Target, a coenzyme Q-binding protein COQ10 START domain-containing protein: MILVERSAHVVAPVEAVWDVVQRAEQLPAWLAGVRAAEVLSGEGFGRRQLVQAGRGAAHEAEVIAYQEPTLIGWRERARGAGARAEARTEIYVQLTPDEEEGGTVVRLIVVRWPAGPVKAALLRLGLRRVGADLEDSLARLTDLAAVG

Starting design, a minibinder of 94 residues: SNEFPYYRLINLIRRDEEGRTIGVVYVRPAAGYQNEEGYEELERLVREAEEEAQREFEGRVEVEREGEYLVLYMENLDFYRRFLEVLQRLLAQQ

Predicted structure:
């Protein structure tokens, strides 16, 4: 398992940030690497969605964590079998209101479950890029949420 | 709220593969403390927090080692919330 986490303070109320981050169709606007996303079915827990990262095929994902207005997370459906399987990826967005200073602390978490030691090693080589992407995503979210 | 001198902790609530809602904690020793003694101490603190939470709620902590992390799974959410409260207190006291 490989876990990368970044956080930032966003100058917006938690409900305004929630309205952005919980919408699948908004993911391309702020989450780095997402080109397109759409809801297939459902709401909250068990919501199914398509997410296209980069120029690759879209991945089906399911919302596996949902607590309005503080937590949303989804799991990308793993493709392939055995040693050729793609790493299972989970993404979580946690919001904590900052009652003392105002605004919202936003925490982005990416968890990856590689199929074997070779894929795990390849993912570790990319950790700096994942961290930079999370920081970029938080910066975009800050700009997007501030308009509200 | 997850800042500890010698540990790093991430906690969340999610569904498992069977659709049940579970509590999950990802916890590790901080960089520089990721040795045999550091993991042994962390597991001791996890079991101490488990024992304290069990005084109030039915539950147990399933522990898996995954790379740098101990991954803690809990099926009872009341137990999870009490366990997390105790564990965070213990980690802050280190």
């Amino acid at each position: 398992m490989i876990l990368v986490e970044r956080s930032a303070h966003v100058v917006a109320p938690v409900e305004a940030v929630w309205d952005v981050v919980q919408r699948a169709e908004q993911l391309p606007a702020w989450l780095a690497g997402v080109r397109a996303a759409e809801v297939l079915s459902g709401e909250g827990f068990g919501r199914r969605q398509l997410v296209q990262a980069g120029r690759g095929a879209a991945h089906e994902a399911e919302v596996i964590a949902y607590q309005e207005p503080t937590l949303i997370g989804w799991r990308e459906r793993a493709r392939g079998a055995g040693a050729r399987a793609e790493a299972r990826t989970e993404i979580y967005v946690q919001l904590t209101p900052d009652e003392e200073e105002g605004g919202t602390v936003v925490r982005l978490i990416v968890v990856r479950w590689p199929a074997g030691p070779v894929k795990a090693a390849l993912l570790r080589l990319g950790l700096r890029r994942v961290g930079a992407d999370l920081e970029d995503s938080l910066a975009r979210l800050t700009d997007l949420a501030a308009v509200g | 709220s997850n800042e500890f001198p010698y540990y790093r902790l991430i906690n969340l609530i999610r569904r498992d593969e069977e659709g049940r809602t579970i509590g999950v904690v990802y916890v590790r020793p901080a960089a520089g403390y990721q040795n045999e003694e550091g993991y042994e101490e962390l597991e001791r603190l996890v079991r101490e927090a488990e024992e304290e939470a069990q005084r109030e709620f039915e539950g147990r902590v399933e522990v898996e080692r995954e790379g740098e992390y101990l991954v803690l799974y809990m099926e009872n959410l009341d137990f999870y919330r009490r366990f997390l409260e105790v564990l965070q207190r213990l980690l802050a006291q280190q």

The site lay mostly on the target's β-strands, and the binder's first strand ran across it. Binder I10 rested against target L3, E5 and I109, while binder L12 and R14 met target Y92. At one end, binder R15 lay against target F45, and binder E17 paired with target R75 and R88. At the other, binder Y26, E66, Y69 and V71 gathered around the target's N-terminal M1.

Every structure and outcome here reflects a computed prediction of the interface, not a laboratory measurement. Each step mutated the baseline, meaning the best binder design up to that point, and was judged against it.

## Step 1: Y26L

Y26L brought a large predicted loss and was dropped. The tyrosine, on the binder's second strand, had lain against target M1 and L3, and with leucine the binder could no longer be placed reliably. Leucine is hydrophobic too, so the ring's reach or flat face may have been what mattered.

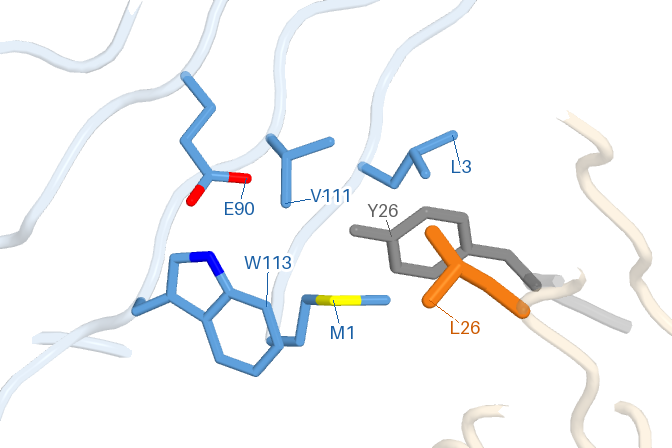
Y26L near target M1, L3, V111 and W113, with the old side chain in gray, the new one in orange and target residues in blue. Throughout, dashed lines are the polar contacts of just the one model drawn; the description keeps to bonds found in a majority of the models.

## Step 2: E66D

With E66D, the design was predicted to bind better, and it became the baseline. Glutamate in this binder loop had simply rested against target M1. Aspartate kept that contact and added a hydrogen bond to the M1 backbone. Being one methylene shorter, it probably held the same charge in a better position for that bond.

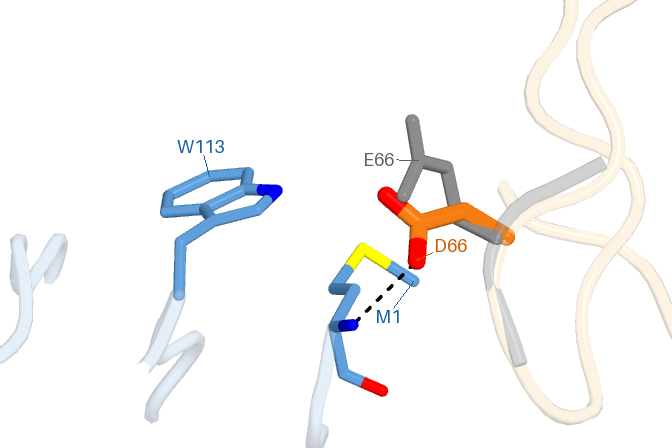
E66D beside target M1 and W113.

## Step 3: Y33R and V71P

Together, Y33R and V71P produced a large predicted gain, and both were carried forward. Binder loop position 33 had no consistent contact with the target as either residue, while proline, on the third strand, touched target M1 as valine had.

The contacts changed elsewhere. Binder R8 gained a salt bridge to target E5, although it also approached the positive target R107, and binder R14 gained a hydrogen bond to target Y92. Binder I13 lost touch with target Q67, as did binder Y69 with target M1. Proline restricts the backbone and may have adjusted how the sheet sat, but neither mutation was tried alone, so the credit cannot be assigned.

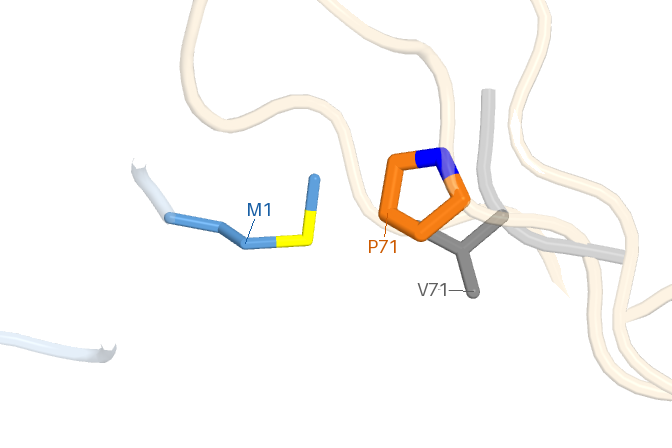
V71P next to target M1.

## Step 4: Y69L

The Y69L variant was expected to be a much weaker binder and was set aside. In the baseline, this loop tyrosine leaned on target L3; the variant gave no dependable arrangement of the complex. As at binder position 26, leucine may have been too small to replace an aromatic ring beside this hydrophobic patch.

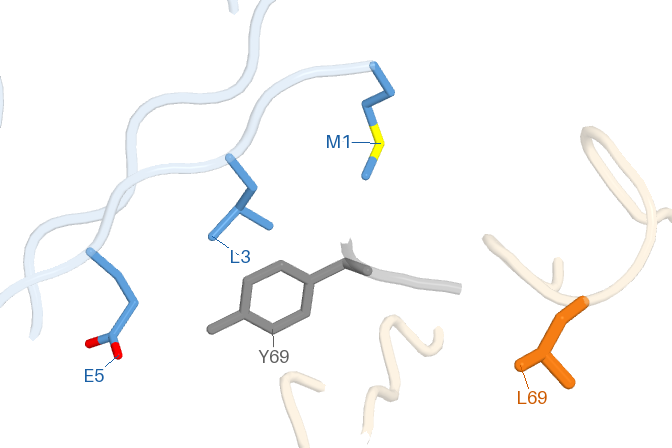
Y69L, with the variant superimposed on the earlier pose, near target M1, L3 and E5.

## Step 5: R14L

The modelled interface deteriorated sharply with R14L, so the baseline stood. From the first strand, arginine had contacted target I64, A65 and Y92 and hydrogen-bonded to Y92, despite the like charge of target R75 nearby. Leucine made no lasting contact, and the binder shifted, losing its R8 salt bridge to target E5 and the main-chain hydrogen bond between its D66 and target M1. Arginine's contacts apparently outweighed any repulsion.

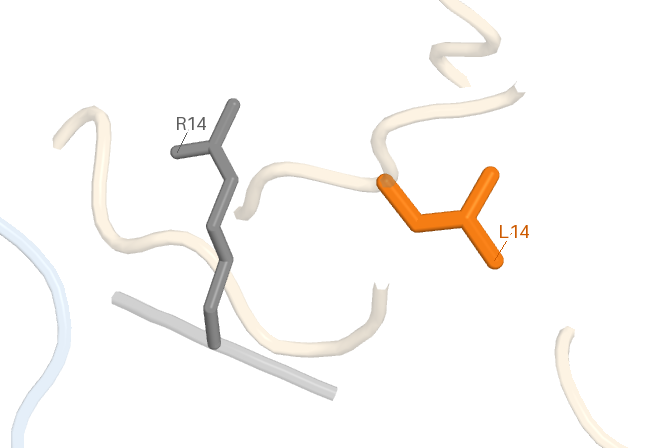
R14L, with the previous binder superimposed on the new pose.

## Step 6: R14I

R14I was also predicted to bind far worse and was discarded. Isoleucine held none of arginine's contacts with target I64, A65 and Y92. Again the binder moved, and its R8 parted from target E5. A compact hydrocarbon seemed a poor substitute for a long, flexible side chain with a polar tip.

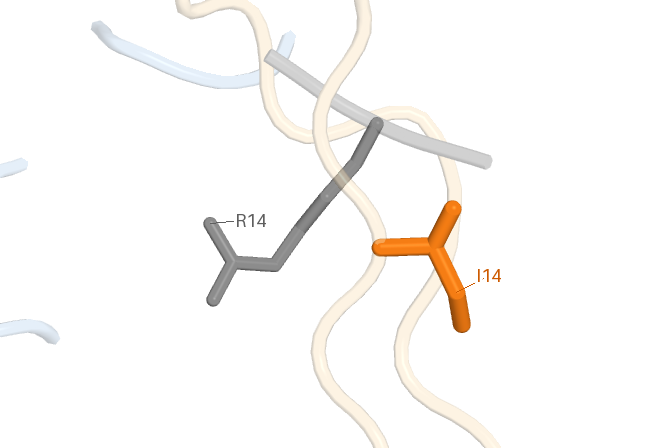
R14I, with the earlier binder overlaid on the new pose.

## Step 7: R15Q

A predicted loss followed R15Q, and arginine stayed. Both residues at this first-strand position lay against target F45 and made a main-chain hydrogen bond with target I64. The mutation removed a positive charge, but the contacts themselves did not explain the difference.

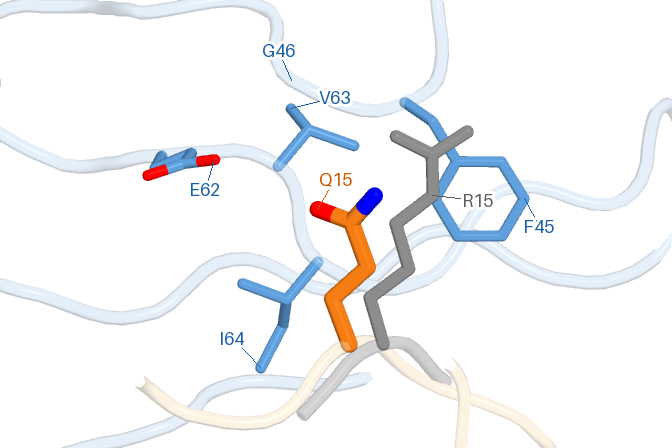
R15Q among target F45, E62, V63 and I64.

## Step 8: L9I

L9I left predicted binding essentially unchanged and was not adopted. This first-strand residue hydrogen-bonded to target R107 through its backbone both before and after. With the side chain making no contact of its own, exchanging one isomer for another plausibly mattered little.

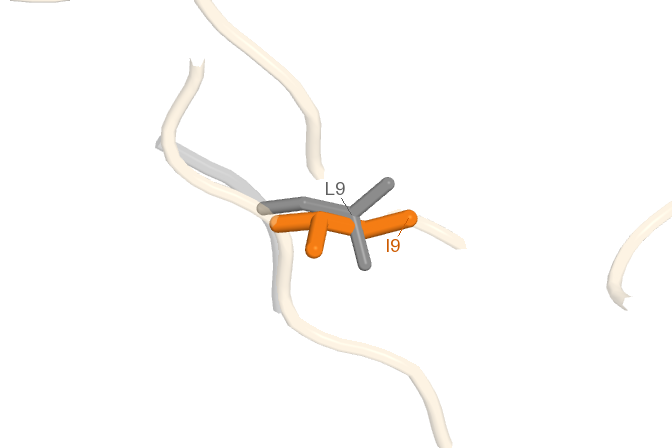
L9I, with no target residue near enough to be shown.

## Step 9: I10V

The design carrying I10V was expected to be a weaker binder and was not kept. In the baseline, isoleucine reached from the first strand to target L3, E5, R107 and I109, whereas valine reached only L3. Binder R8 also lost its salt bridge to target E5, though binder Y69 regained target M1. Isoleucine's extra carbon appeared to help fill the space between the target's side chains.

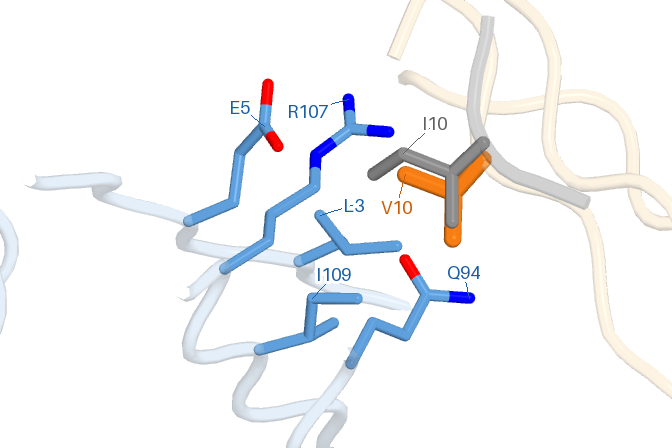
I10V facing target L3, E5, R107 and I109.

## Step 10: M74L

The modelled interface improved with M74L, which joined the baseline. Neither residue at this third-strand position made a persistent contact with the target. Elsewhere, binder Y69 recovered its contact with target M1, while binder D66 lost its main-chain hydrogen bond to that residue. These shifts offered no clear explanation, although leucine may have suited the binder's own packing better.

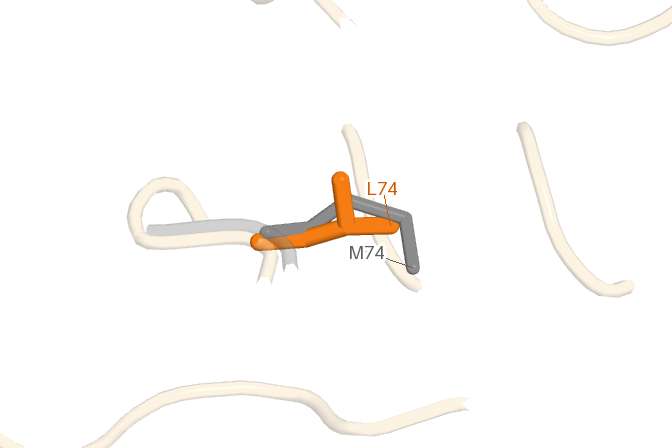
M74L, with no target residue in close range.

## Step 11: D66S

D66S was predicted to bind worse, so aspartate remained. Aspartate had still been resting on target M1 and hydrogen-bonding to its backbone, but serine only grazed it. A new contact between binder Y26 and target V111 did not make up the difference. Since aspartate also outperformed glutamate, this loop position seemed to favor a carboxylate on a short stem.

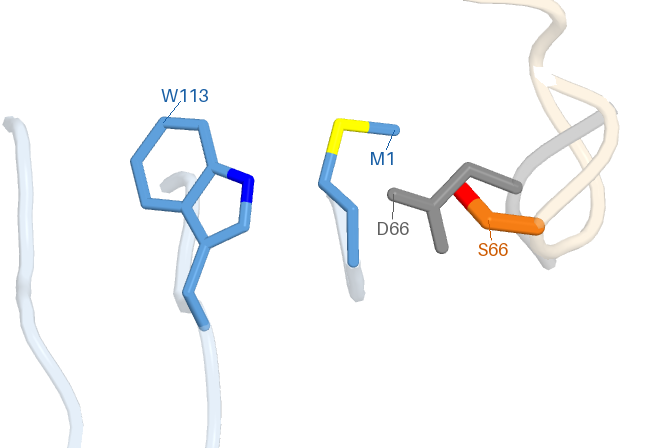
D66S near target M1 and W113.

## Step 12: R14M and Y26V

Combining R14M with Y26V gave a large predicted loss, and neither was retained. Binder R14 had covered target I64, A65 and Y92, and binder Y26 had met target M1 and L3. With both replaced, no reliable binding position emerged. Each position had already been sensitive to other substitutions, so either mutation, or both, could have been responsible.

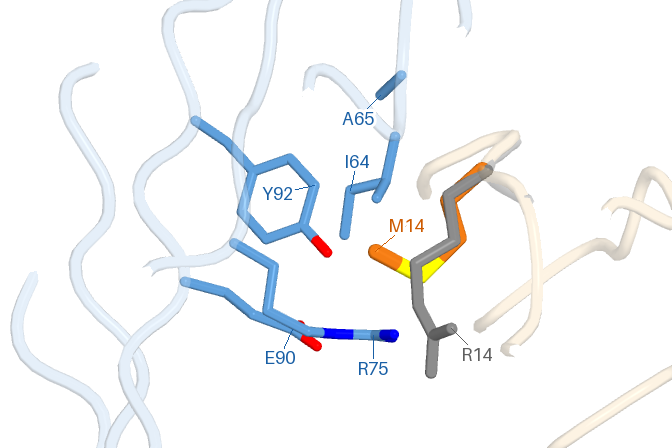
R14M, with the variant overlaid on the earlier pose, near target I64, A65, R75 and Y92.

## Step 13: R14Q and E17D

With R14Q and E17D, the modelled interface deteriorated, and the pair was dropped. Glutamine touched target I64 and hydrogen-bonded to target Y92, but lacked arginine's packing against A65 and Y92. Aspartate at binder position 17 preserved the salt bridges to target R75 and R88. The reduced packing pointed toward R14Q, though a cost from shortening the acid could not be excluded. The loss was milder than with other replacements of R14, perhaps because glutamine is flexible and polar at its tip.

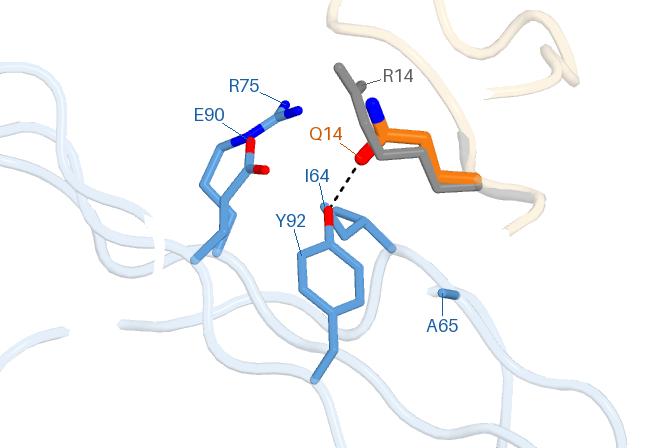
R14Q beside target I64, A65, R75 and Y92.

## Step 14: R14Y

R14Y was expected to make a far weaker binder, and the baseline held. Where arginine had fitted against target I64, A65 and Y92, tyrosine left the binder's placement uncertain. Size and a polar end were apparently insufficient, possibly because a rigid ring could not follow the path of the arginine chain.

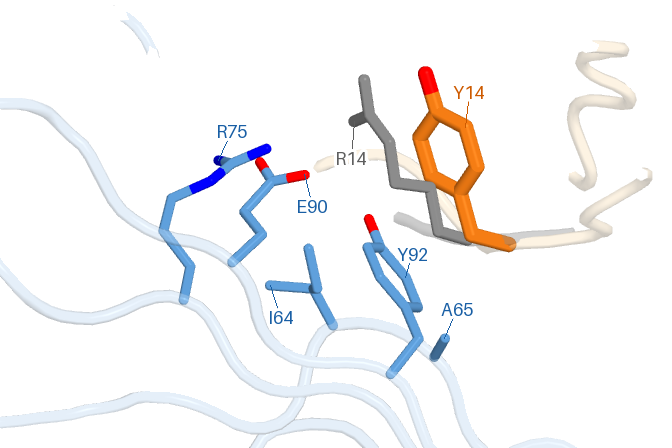
R14Y with target I64, A65, R75, E90 and Y92.

## Step 15: R15L

A large predicted loss came with R15L, which was rejected. Leucine kept the contact with target F45 and the main-chain hydrogen bond to target I64, and even added packing against I64, so the contacts did not account for the result. Arginine fared best here, glutamine worse and leucine much worse, which suggested a role for charge or polarity.

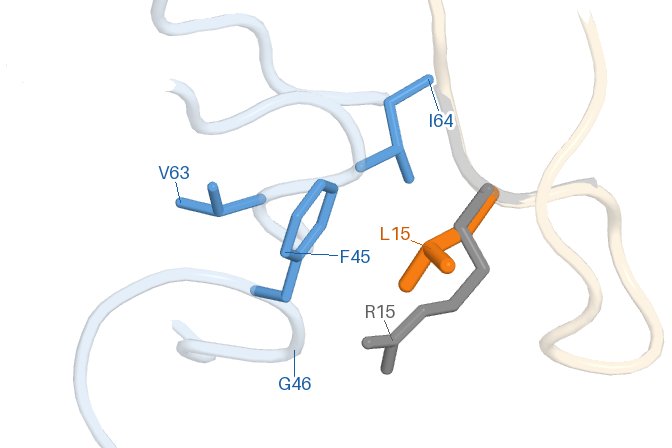
R15L alongside target F45, G46, V63 and I64.

## Step 16: E17K

The E17K variant was predicted to bind much worse and was not carried forward. Glutamate in this binder loop had formed salt bridges with target R75 and R88. Lysine gave these up and put a positive charge near R88, the likeliest reason for the loss. At the far end of the interface, binder D66 and Y69 lost their packing against target M1, while binder Y26 picked up target V111.

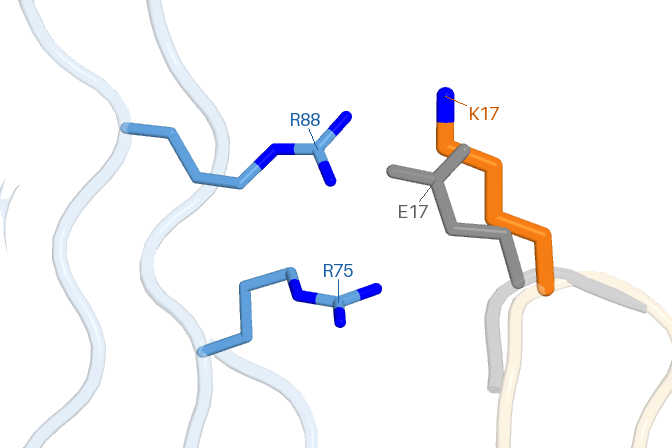
E17K opposite target R75 and R88.

## The final design

The best design was the baseline set at step 10. It carried Y33R, E66D, V71P and M74L, had a confidently modelled interface and was predicted to bind far better than the starting design.

Final sequence: SNEFPYYRLINLIRRDEEGRTIGVVYVRPAAGRQNEEGYEELERLVREAEEEAQREFEGRVEVERDGEYLPLYLENLDFYRRFLEVLQRLLAQQ

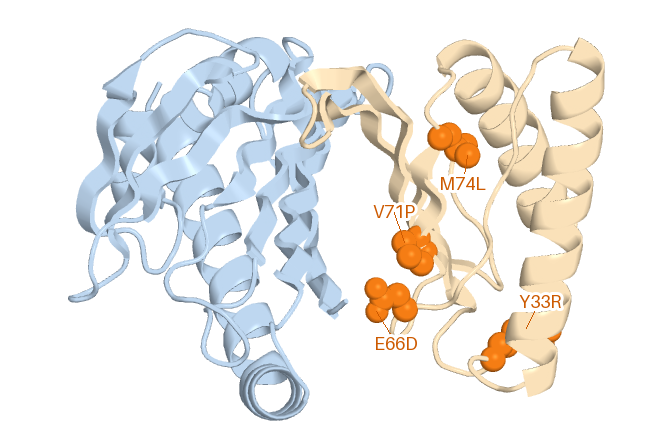
The whole final complex, with the target in pale blue, the binder in pale orange and the side chains that differ from the start as orange spheres.

## What the target wants from a binder

The predictions favored a first strand held by backbone hydrogen bonds from binder positions 9, 11 and 15 to target R107, Q94 and I64, respectively. Along that strand they preferred isoleucine at 10, spanning target L3, E5 and I109; arginine at 14, lying across target I64, A65 and Y92; and arginine at 15, beside target F45. Complementary charges accompanied this packing, with an acid at binder position 17 facing target R75 and R88, and binder R8 pairing with target E5.

Around target M1 and L3, the predictions favored tyrosines at binder positions 26 and 69, with aspartate at 66 bonding to the M1 backbone. Binder R33 and P71 were supported only as a pair, and L74 helped without a steady target contact, so positions outside the interface also deserve attention.

The changes to avoid, by these predictions, were trading either tyrosine for leucine, trimming binder I10 or D66, putting a positive charge at 17, and placing hydrophobic or aromatic residues at 14 or leucine at 15. Although binder R14 sat near a like charge on the target, every variant that replaced it was predicted to bind worse.